# Recognition of the histidine kinase BarA by a nanobody

The starting design was a 115-residue nanobody (VHH) modelled against the bacterial signal transduction histidine-protein kinase BarA.

Target sequence: MKVLYIDDSPLQIKLMGIFLKNNPKLELVPAQSGKEGIYKAQNEPTDIILLDMEMPEMDGEAVLKALKQSHLTSDIPVIMFTSSDEPGLEEKLVNLGAAAFLKKPHGIQALNNTITMVIDRAN

Starting nanobody: QVQLVESGGGLVQAGGSLRLSCAASGFTDPILFSYWYRQAPGKEREWVAAILVEDDLTEYADSVKGRFTISRDNAKNTVYLQMNSLKPEDTAVYYCYVLSDDGYWGQGTQVTVSA

Modelled complex:
């Protein structure tokens, strides 16, 4: 399974690689910007998207909207990541089409449980 | 038992410096990653700095870049936050987060910066 991780942080991309290292069924595909992420989702096979909310220029909400508005990508499940405690944010993102929401910082088990849940729902 | 103990907080005048320490003990699995977070009164907890243990790759929140430095001591299993040019806006409880087999939070240390 190909997991597209959209996050402008090189550190977070490396950390996600460490999180997924022990699951040989998952292949991490990084993108360091919203634009790169959308391009890869449209032009390469992608089974699930992990999308950081807090990015410069094009934030995760804007990327989520773009992904859900395109027929090429609207069916790809998206897990949103944020460190925000803003009231109603999870509901807003789900209403925009997010499959799940994960608050940072998270542990490895929380990530794996969320990915598994999202995959199970898509089948 | 896993324990994280933050220390080094206190009261300091604007422009001053503090060094926070996060001492980790009781871990049986390797520590992979550490954050410093902070929470000001009436505000959400916010990320401050991060360090990846594998290659000491660091990242900082824009509000602290150039003023704060995260580091670690491999021998002591300790993560540090050197805070320079402190501002009243830096007043918060500072929390250490450590990722190993799971994620662990420290109890926090108070930093107060007076004008």
């Amino acid at each position: 399974m190909k997991v597209l991780y959209i996050d402008d942080s090189p550190l977070q991309i490396k950390l996600m690689g460490i999180f997924l290292k022990n699951n040989p069924k998952l292949e991490l595909v990084p993108a360091q910007s919203g634009k790169e992420g959308i391009y890869k989702a449209q032009n390469e096979p992608t089974d699930i998207i992990l999308l950081d909310m807090e990015m410069p220029e094009m934030d995760g909400e804007a990327v989520l909207k773009a992904l859900k508005q395109s027929h090429l990508t609207s069916d790809i499940p998206v897990i949103m990541f944020t460190s925000s405690d803003e009231p109603g944010l999870e509901e807003k993102l789900v209403n925009l089409g997010a499959a799940a929401f994960l608050k940072k910082p998270h542990g490895i088990q929380a990530l794996n449980n969320t990915i598994t849940m999202v995959i199970d729902r898509a089948n | 038992q896993v324990q994280l103990v933050e220390s080094g907080g206190g009261l300091v005048q604007a422009g001053g410096s503090l060094r926070l320490s996060c001492a980790a003990s009781g871990f049986t699995d390797p520590i992979l990653f550490s954050y410093w977070y902070r929470q000001a009164p009436g505000k959400e907890r916010e990320w401050v700095a991060a360090i990846l243990v594998e290659d000491d790759l660091t990242e900082y929140a824009d509000s602290v870049k150039g003023r704060f430095t995260i580091s670690r001591d491999n021998a002591k299993n300790t993560v540090y936050l050197q805070m320079n040019s402190l501002k009243p806006e830096d007043t918060a409880v500072y929390y250490c987060y450590v990722l190993s087999d799971d994620g662990y939070w420290g109890q926090g240390t108070q930093v107060t910066v007076s004008a």

Every structure here was computed, and every verdict on binding is a prediction drawn from a modelled interface, with nothing measured. Residues are numbered sequentially along each chain, not by an antibody scheme.

The nanobody lay across a target helix and its neighbouring loops. Its Phe33 (CDR1), Ala50, Leu52 and Leu57 (CDR2) and Leu99 (CDR3) covered the helical face formed by target Pro10, Leu11, Lys14, Leu15 and Phe19. Binder Asp55 made a salt bridge with target Lys14, while binder Tyr35 and Glu59 hydrogen-bonded to target Gln12 and Ser9, respectively. Nearby, the nanobody's Tyr35, Tyr37, Tyr97 and Trp105 gathered around target Pro105, and its framework Glu44 reached the target loop from Ser84 to Glu86.

Each variant was made from the best design so far, called the template.

## 1. p.Leu57Met

By the model's reckoning, the p.Leu57Met variant was a stronger binder than the starting design. Like leucine, methionine at this CDR2 position rested on target Pro10 and Leu11, and binder Leu52 now also reached target Leu15. The longer, more flexible chain may have let the loop settle better against the helix. This variant became the template.

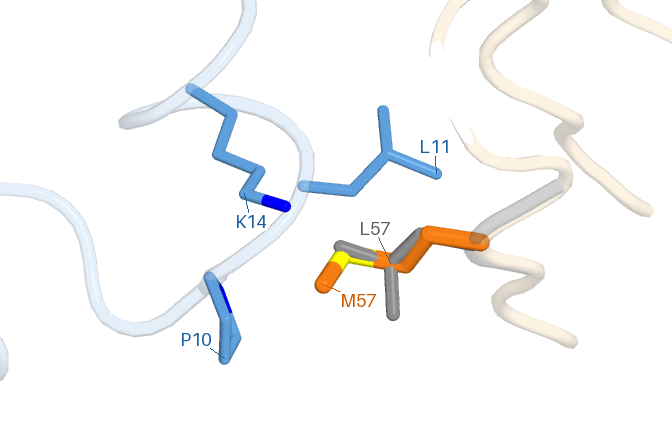
The p.Leu57Met change, with the old side chain in gray, the new one in orange, and target Pro10, Leu11 and Lys14 in blue. The close-ups each come from a single predicted structure, whose polar contacts are dashed; some don't hold up in repeat predictions, and the text doesn't count them.

## 2. p.Asp55Gln

What p.Asp55Gln did to predicted binding was reduce it. The CDR2 aspartate had formed a salt bridge with target Lys14, whereas neutral glutamine merely lay against it. Binder Leu32 also lost target Ile18, and binder Leu52 lost target Leu15. The missing charge pair was the likely cost, and Asp55 was retained.

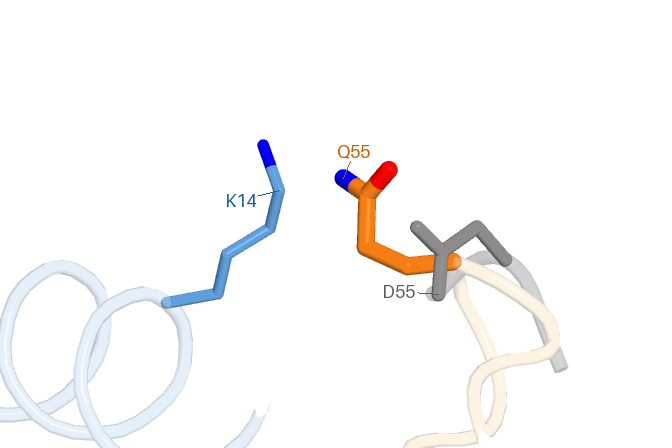
The p.Asp55Gln change beside target Lys14.

## 3. p.Tyr97Pro

The p.Tyr97Pro variant, set against the template, was predicted to be a far weaker binder. The CDR3 tyrosine had pressed against target Pro105 and hydrogen-bonded to the backbone of target His106. Proline, lacking both the reach and the hydroxyl, kept no lasting contact and may also have strained the nanobody's backbone. A new contact between binder Leu99 and target Pro105 did not compensate, and the change was dropped.

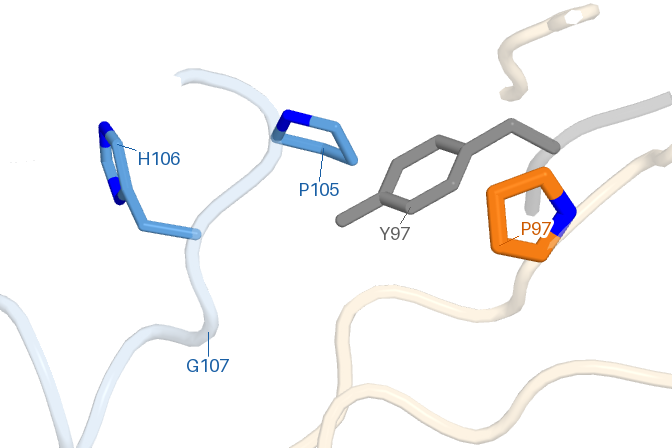
The p.Tyr97Pro change with target Pro105, His106 and Gly107.

## 4. p.Met57Val

The model judged the p.Met57Val variant a weaker binder than the template. Valine kept target Leu11 but not Pro10, and binder Leu52 came away from target Leu11 and Leu15. With methionine ahead of both leucine and valine, this position appeared to reward reach and flexibility. Met57 stayed.

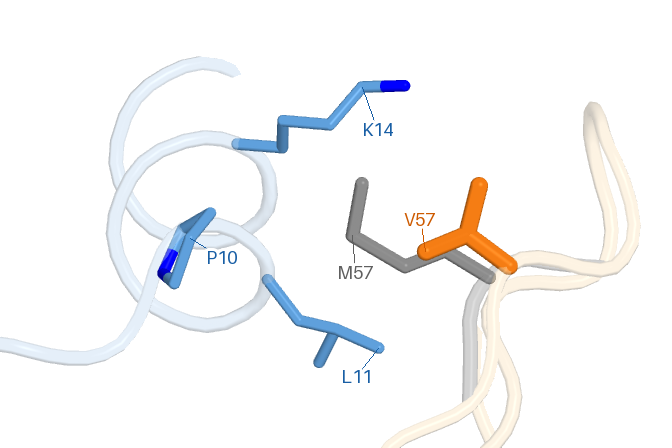
The p.Met57Val change with target Pro10, Leu11 and Lys14.

## 5. p.Glu54Phe

The effect of p.Glu54Phe, in CDR2, was to lower predicted binding. Glutamate had leaned on target Ile18, but phenylalanine found no stable partner, and binder Leu52 lost target Leu15. The rigid ring probably fitted this site poorly despite its nonpolar character. The template was unchanged.

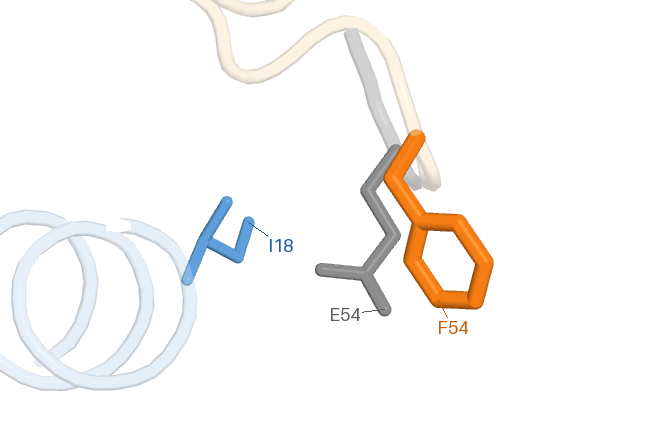
The p.Glu54Phe change near target Ile18.

## 6. p.Asp55Phe

Compared with the template, the p.Asp55Phe variant was a weaker binder in the model. The ring lay against target Lys14 and Ile18, but the salt bridge was gone, as was the contact of binder Leu32 with target Ile18. Polar and aromatic replacements had now both fallen short, suggesting that the negative charge mattered. Asp55 was again kept.

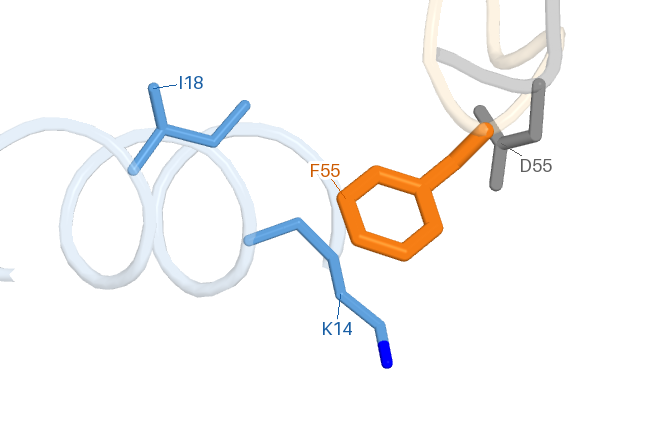
The p.Asp55Phe change with target Lys14 and Ile18.

## 7. p.Tyr35Gln

By the model's estimate, the p.Tyr35Gln variant was about as good a binder as the template. Glutamine at this CDR1 position gave up tyrosine's hydrogen bond to target Gln12 and only grazed target Pro105. Those contacts seemed dispensable, perhaps because other aromatic residues still surrounded the proline. With no gain, the template kept Tyr35.

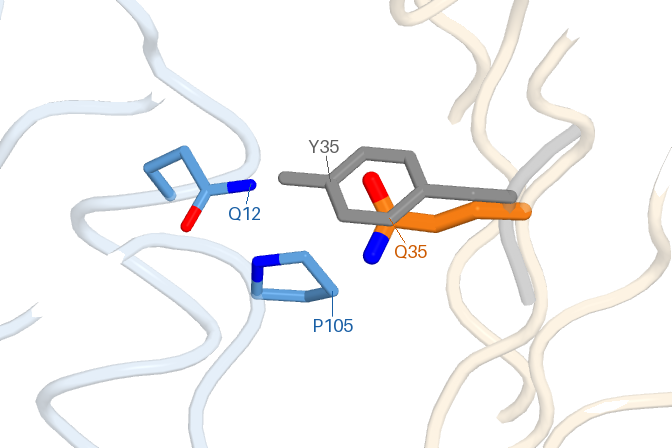
The p.Tyr35Gln change with target Gln12 and Pro105.

## 8. p.Phe33Trp

What p.Phe33Trp did to predicted binding was reduce it sharply. Phenylalanine in CDR1 had sat on target Leu11 and Leu15. With tryptophan, the nanobody could not be placed reliably, so no new contacts could be read. Crowding of the helix by the larger ring was plausible but unconfirmed. The change was discarded.

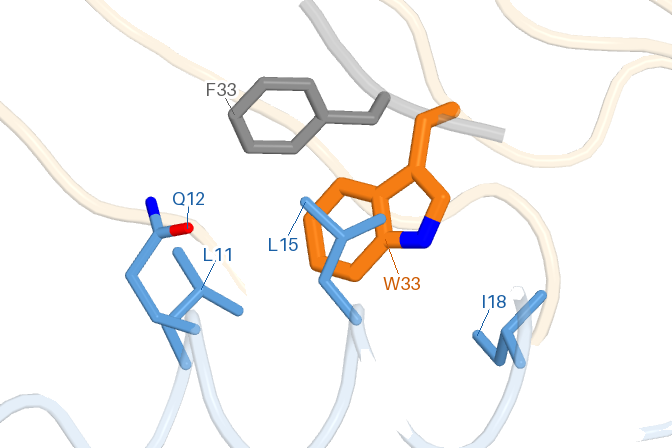
The p.Phe33Trp change with target Leu11, Gln12, Leu15 and Ile18.

## 9. p.Phe33Val

The p.Phe33Val variant, set against the template, was a stronger predicted binder. Valine kept target Leu15 and gave up Leu11. Elsewhere, binder Leu32 gained target Phe19 and binder Leu99 gained target Gly107, while binder Tyr35 lost target Pro105. Taken with the tryptophan result, this suggested that less bulk here let neighbouring residues approach the target. The variant became the template, carrying Val33 and Met57.

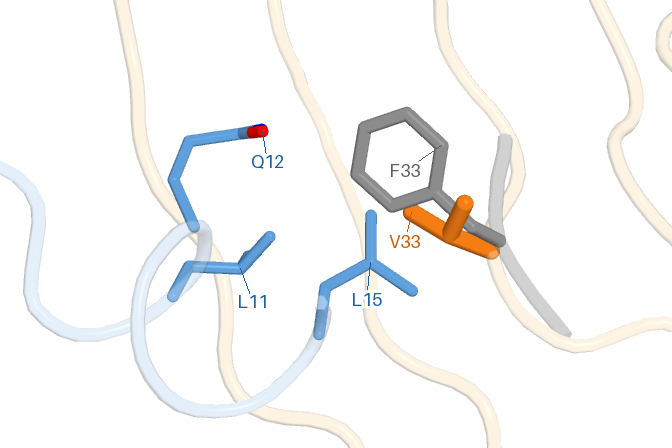
The p.Phe33Val change with target Leu11, Gln12 and Leu15.

## 10. p.Ser100Gly

The model rated the p.Ser100Gly variant about level with the template. Serine and glycine at this CDR3 position both only brushed target Ile108, so the side chain probably contributed little. Contacts from binder Met57 to target Lys14 and from binder Leu99 to target Gly107 disappeared without evident cost. Ser100 remained.

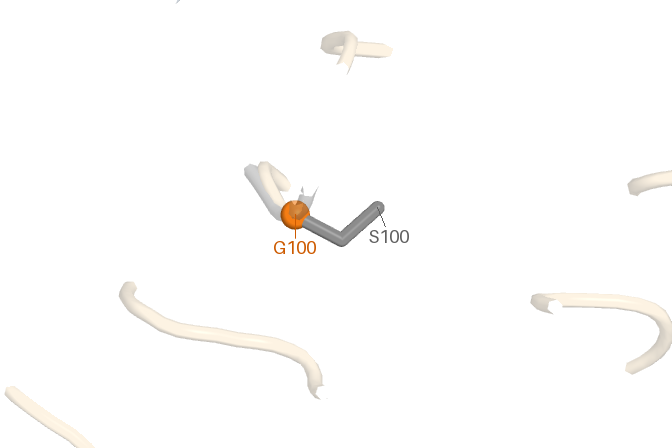
The p.Ser100Gly change, with no target residue close enough to be drawn.

## 11. p.Thr58Ala

The p.Thr58Ala change did essentially nothing to predicted binding. In CDR2, neither threonine nor alanine made more than glancing contact with target Leu11, which suggested a peripheral role. Binder Leu99 again lost target Gly107. The change was not carried forward.

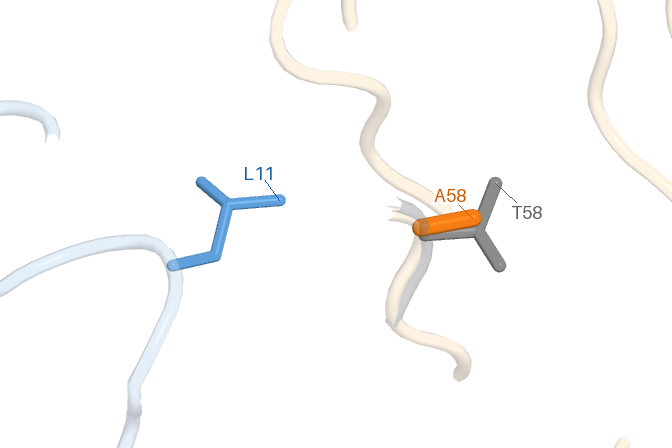
The p.Thr58Ala change near target Leu11.

## 12. p.Glu54Ile

Beside the template, the p.Glu54Ile variant was computed to be an equivalent binder. Isoleucine scarcely reached target Ile18, on which glutamate had rested, and binder Met57 lost target Lys14. Close contact with Ile18 thus seemed optional here, so its loss alone was unlikely to explain the earlier phenylalanine result. Glu54 stayed.

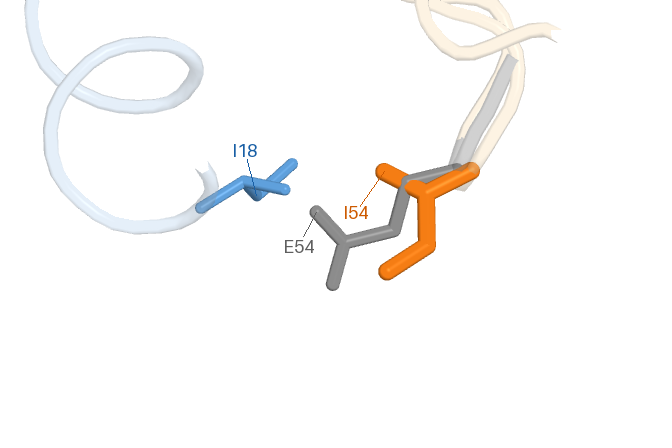
The p.Glu54Ile change near target Ile18.

## 13. p.Leu99Ala

By the model's reckoning, the p.Leu99Ala variant was a far stronger binder than the template. The CDR3 leucine had contacted target Leu15, Phe19 and Gly107, whereas alanine only skimmed target His106 and Gly107.

The gains lay with its neighbours. Binder Ser100 formed a backbone-to-backbone hydrogen bond with target Ile108, binder Tyr97 settled against target His106, and binder Tyr35 regained target Pro105, although binder Met57 lost target Lys14. Leucine, for all its own contacts, had probably been holding CDR3 away from the target's main chain. This variant became the template, adding Ala99 to Val33 and Met57.

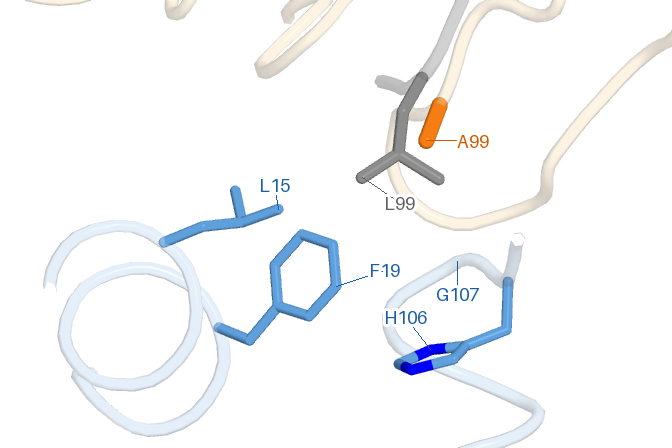
The p.Leu99Ala change with target Leu15, Phe19, His106 and Gly107.

## 14. p.Asp101Leu

What p.Asp101Leu did to predicted binding was essentially nothing. The backbone of this CDR3 residue hydrogen-bonded to the backbones of target Ile108 and Gln109. Leucine preserved those bonds and added packing against both residues, so the main chain appeared to supply the useful interaction. Asp101 was retained.

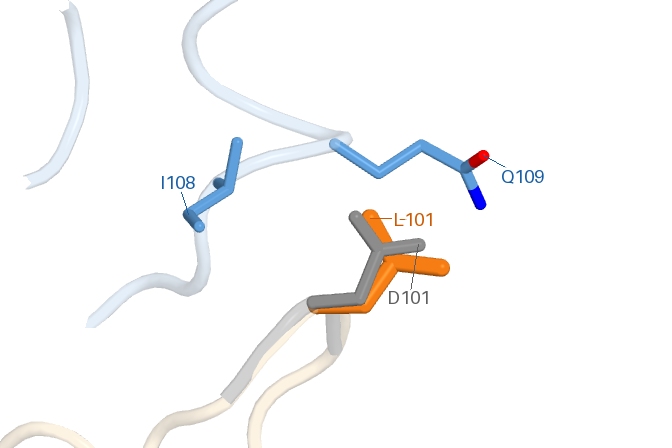
The p.Asp101Leu change with target Ile108 and Gln109.

## 15. p.Asp101Tyr

The p.Asp101Tyr variant, set against the template, was an equivalent binder in the model. Tyrosine also kept the backbone bonds and lay against target Ile108 and Gln109, while binder Asp102 gained a hydrogen bond to that glutamine. Acidic, aliphatic and aromatic side chains had fared alike, as would be expected of a backbone-mediated contact. The template stood.

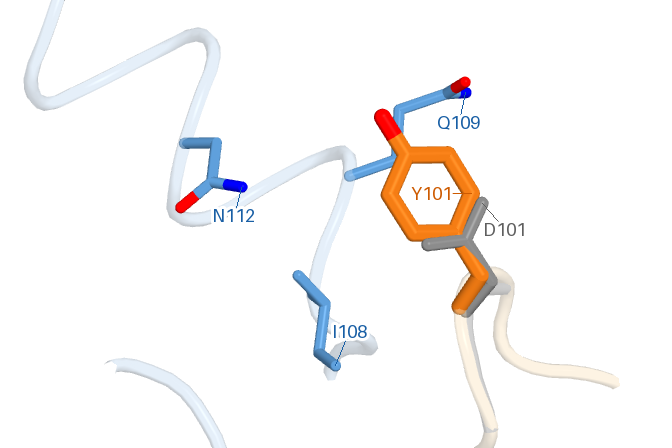
The p.Asp101Tyr change with target Ile108, Gln109 and Asn112.

## 16. p.Leu52Gly

The model judged the p.Leu52Gly variant a far weaker binder than the template. This CDR2 leucine had spanned target Leu11, Lys14, Leu15 and Ile18. Glycine hardly reached even Leu11, and binder Ala50 lost that residue too. Removing the side chain probably hollowed out the hydrophobic centre of the interface and may have loosened the loop. Leu52 was kept.

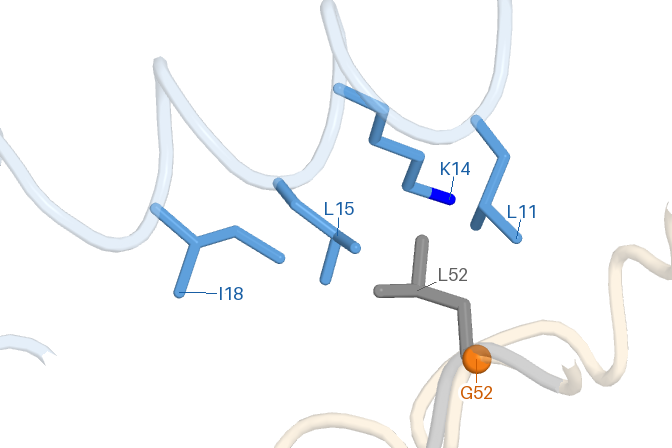
The p.Leu52Gly change with target Leu11, Lys14, Leu15 and Ile18.

## 17. p.Glu54Asp

The p.Glu54Asp change left predicted binding much as it was. The shorter acid stayed against target Ile18 and added a salt bridge with target Lys14. Because binder Asp55 already paired with that lysine, another acidic partner may have had little to offer. The change was not adopted.

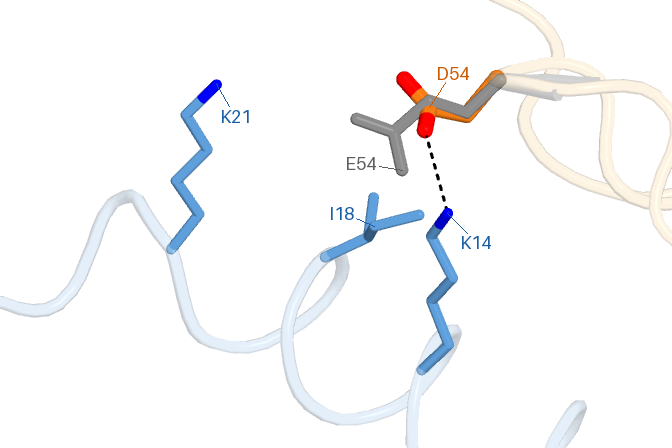
The p.Glu54Asp change with target Lys14, Ile18 and Lys21.

## 18. p.Leu32Lys

Compared with the template, the p.Leu32Lys variant was predicted to bind about equally well. Both side chains at this CDR1 position lay against target Ile18, Phe19 and Ile108. Lysine's methylene groups presumably stood in for leucine while its charge stayed in solvent. Leu32 remained.

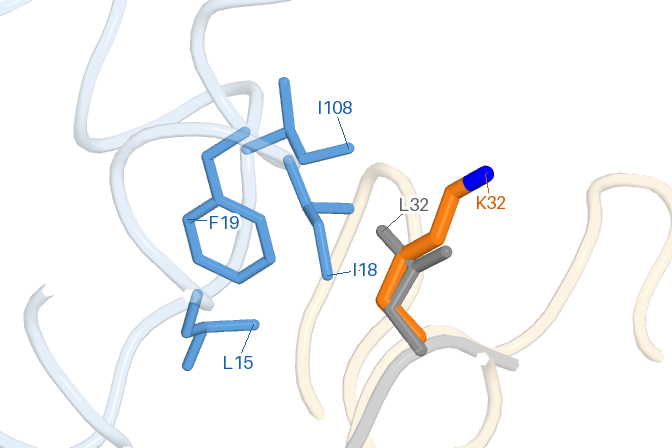
The p.Leu32Lys change with target Leu15, Ile18, Phe19 and Ile108.

## The final design and the target's preferences

The best design overall was variant 13, combining p.Phe33Val, p.Leu57Met and p.Leu99Ala. It was predicted to bind far better than the starting nanobody, and its interface was modelled with confidence.

Final nanobody: QVQLVESGGGLVQAGGSLRLSCAASGFTDPILVSYWYRQAPGKEREWVAAILVEDDMTEYADSVKGRFTISRDNAKNTVYLQMNSLKPEDTAVYYCYVASDDGYWGQGTQVTVSA

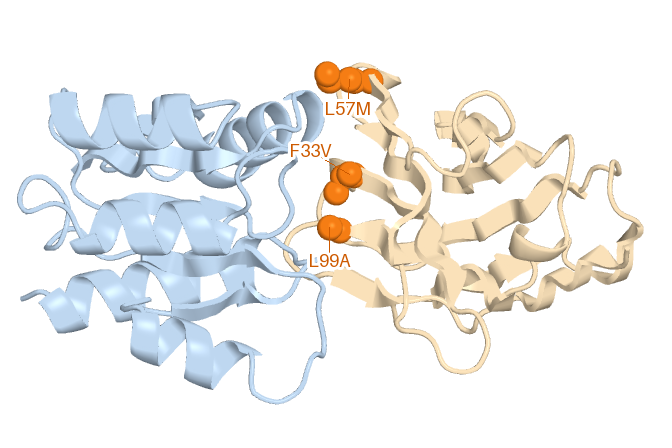
The whole final complex, with the target in pale blue, the binder in pale orange, and the side chains that differ from the start as orange spheres.

Along the target helix from Pro10 to Phe19, the predictions favored nonpolar side chains of carefully matched size. On the binder, these were a central leucine at 52, a long and flexible methionine at 57, and a compact valine at 33. They also favored an acid at binder position 55 to pair with target Lys14.

Along the target segment from Pro105 to Gln109, they favored the binder's aromatic Tyr97 against the proline and a small residue at binder position 99, which apparently let CDR3 pair backbone to backbone with target Ile108 and Gln109. Binder positions 32, 35, 58, 100 and 101 tolerated the replacements tried, as did 54 with the exception of phenylalanine.

The binder changes to avoid, on these predictions, were bulk at 33 or 99, phenylalanine at 54, a short branched residue at 57, loss of the charge at 55, glycine at 52 and proline at 97.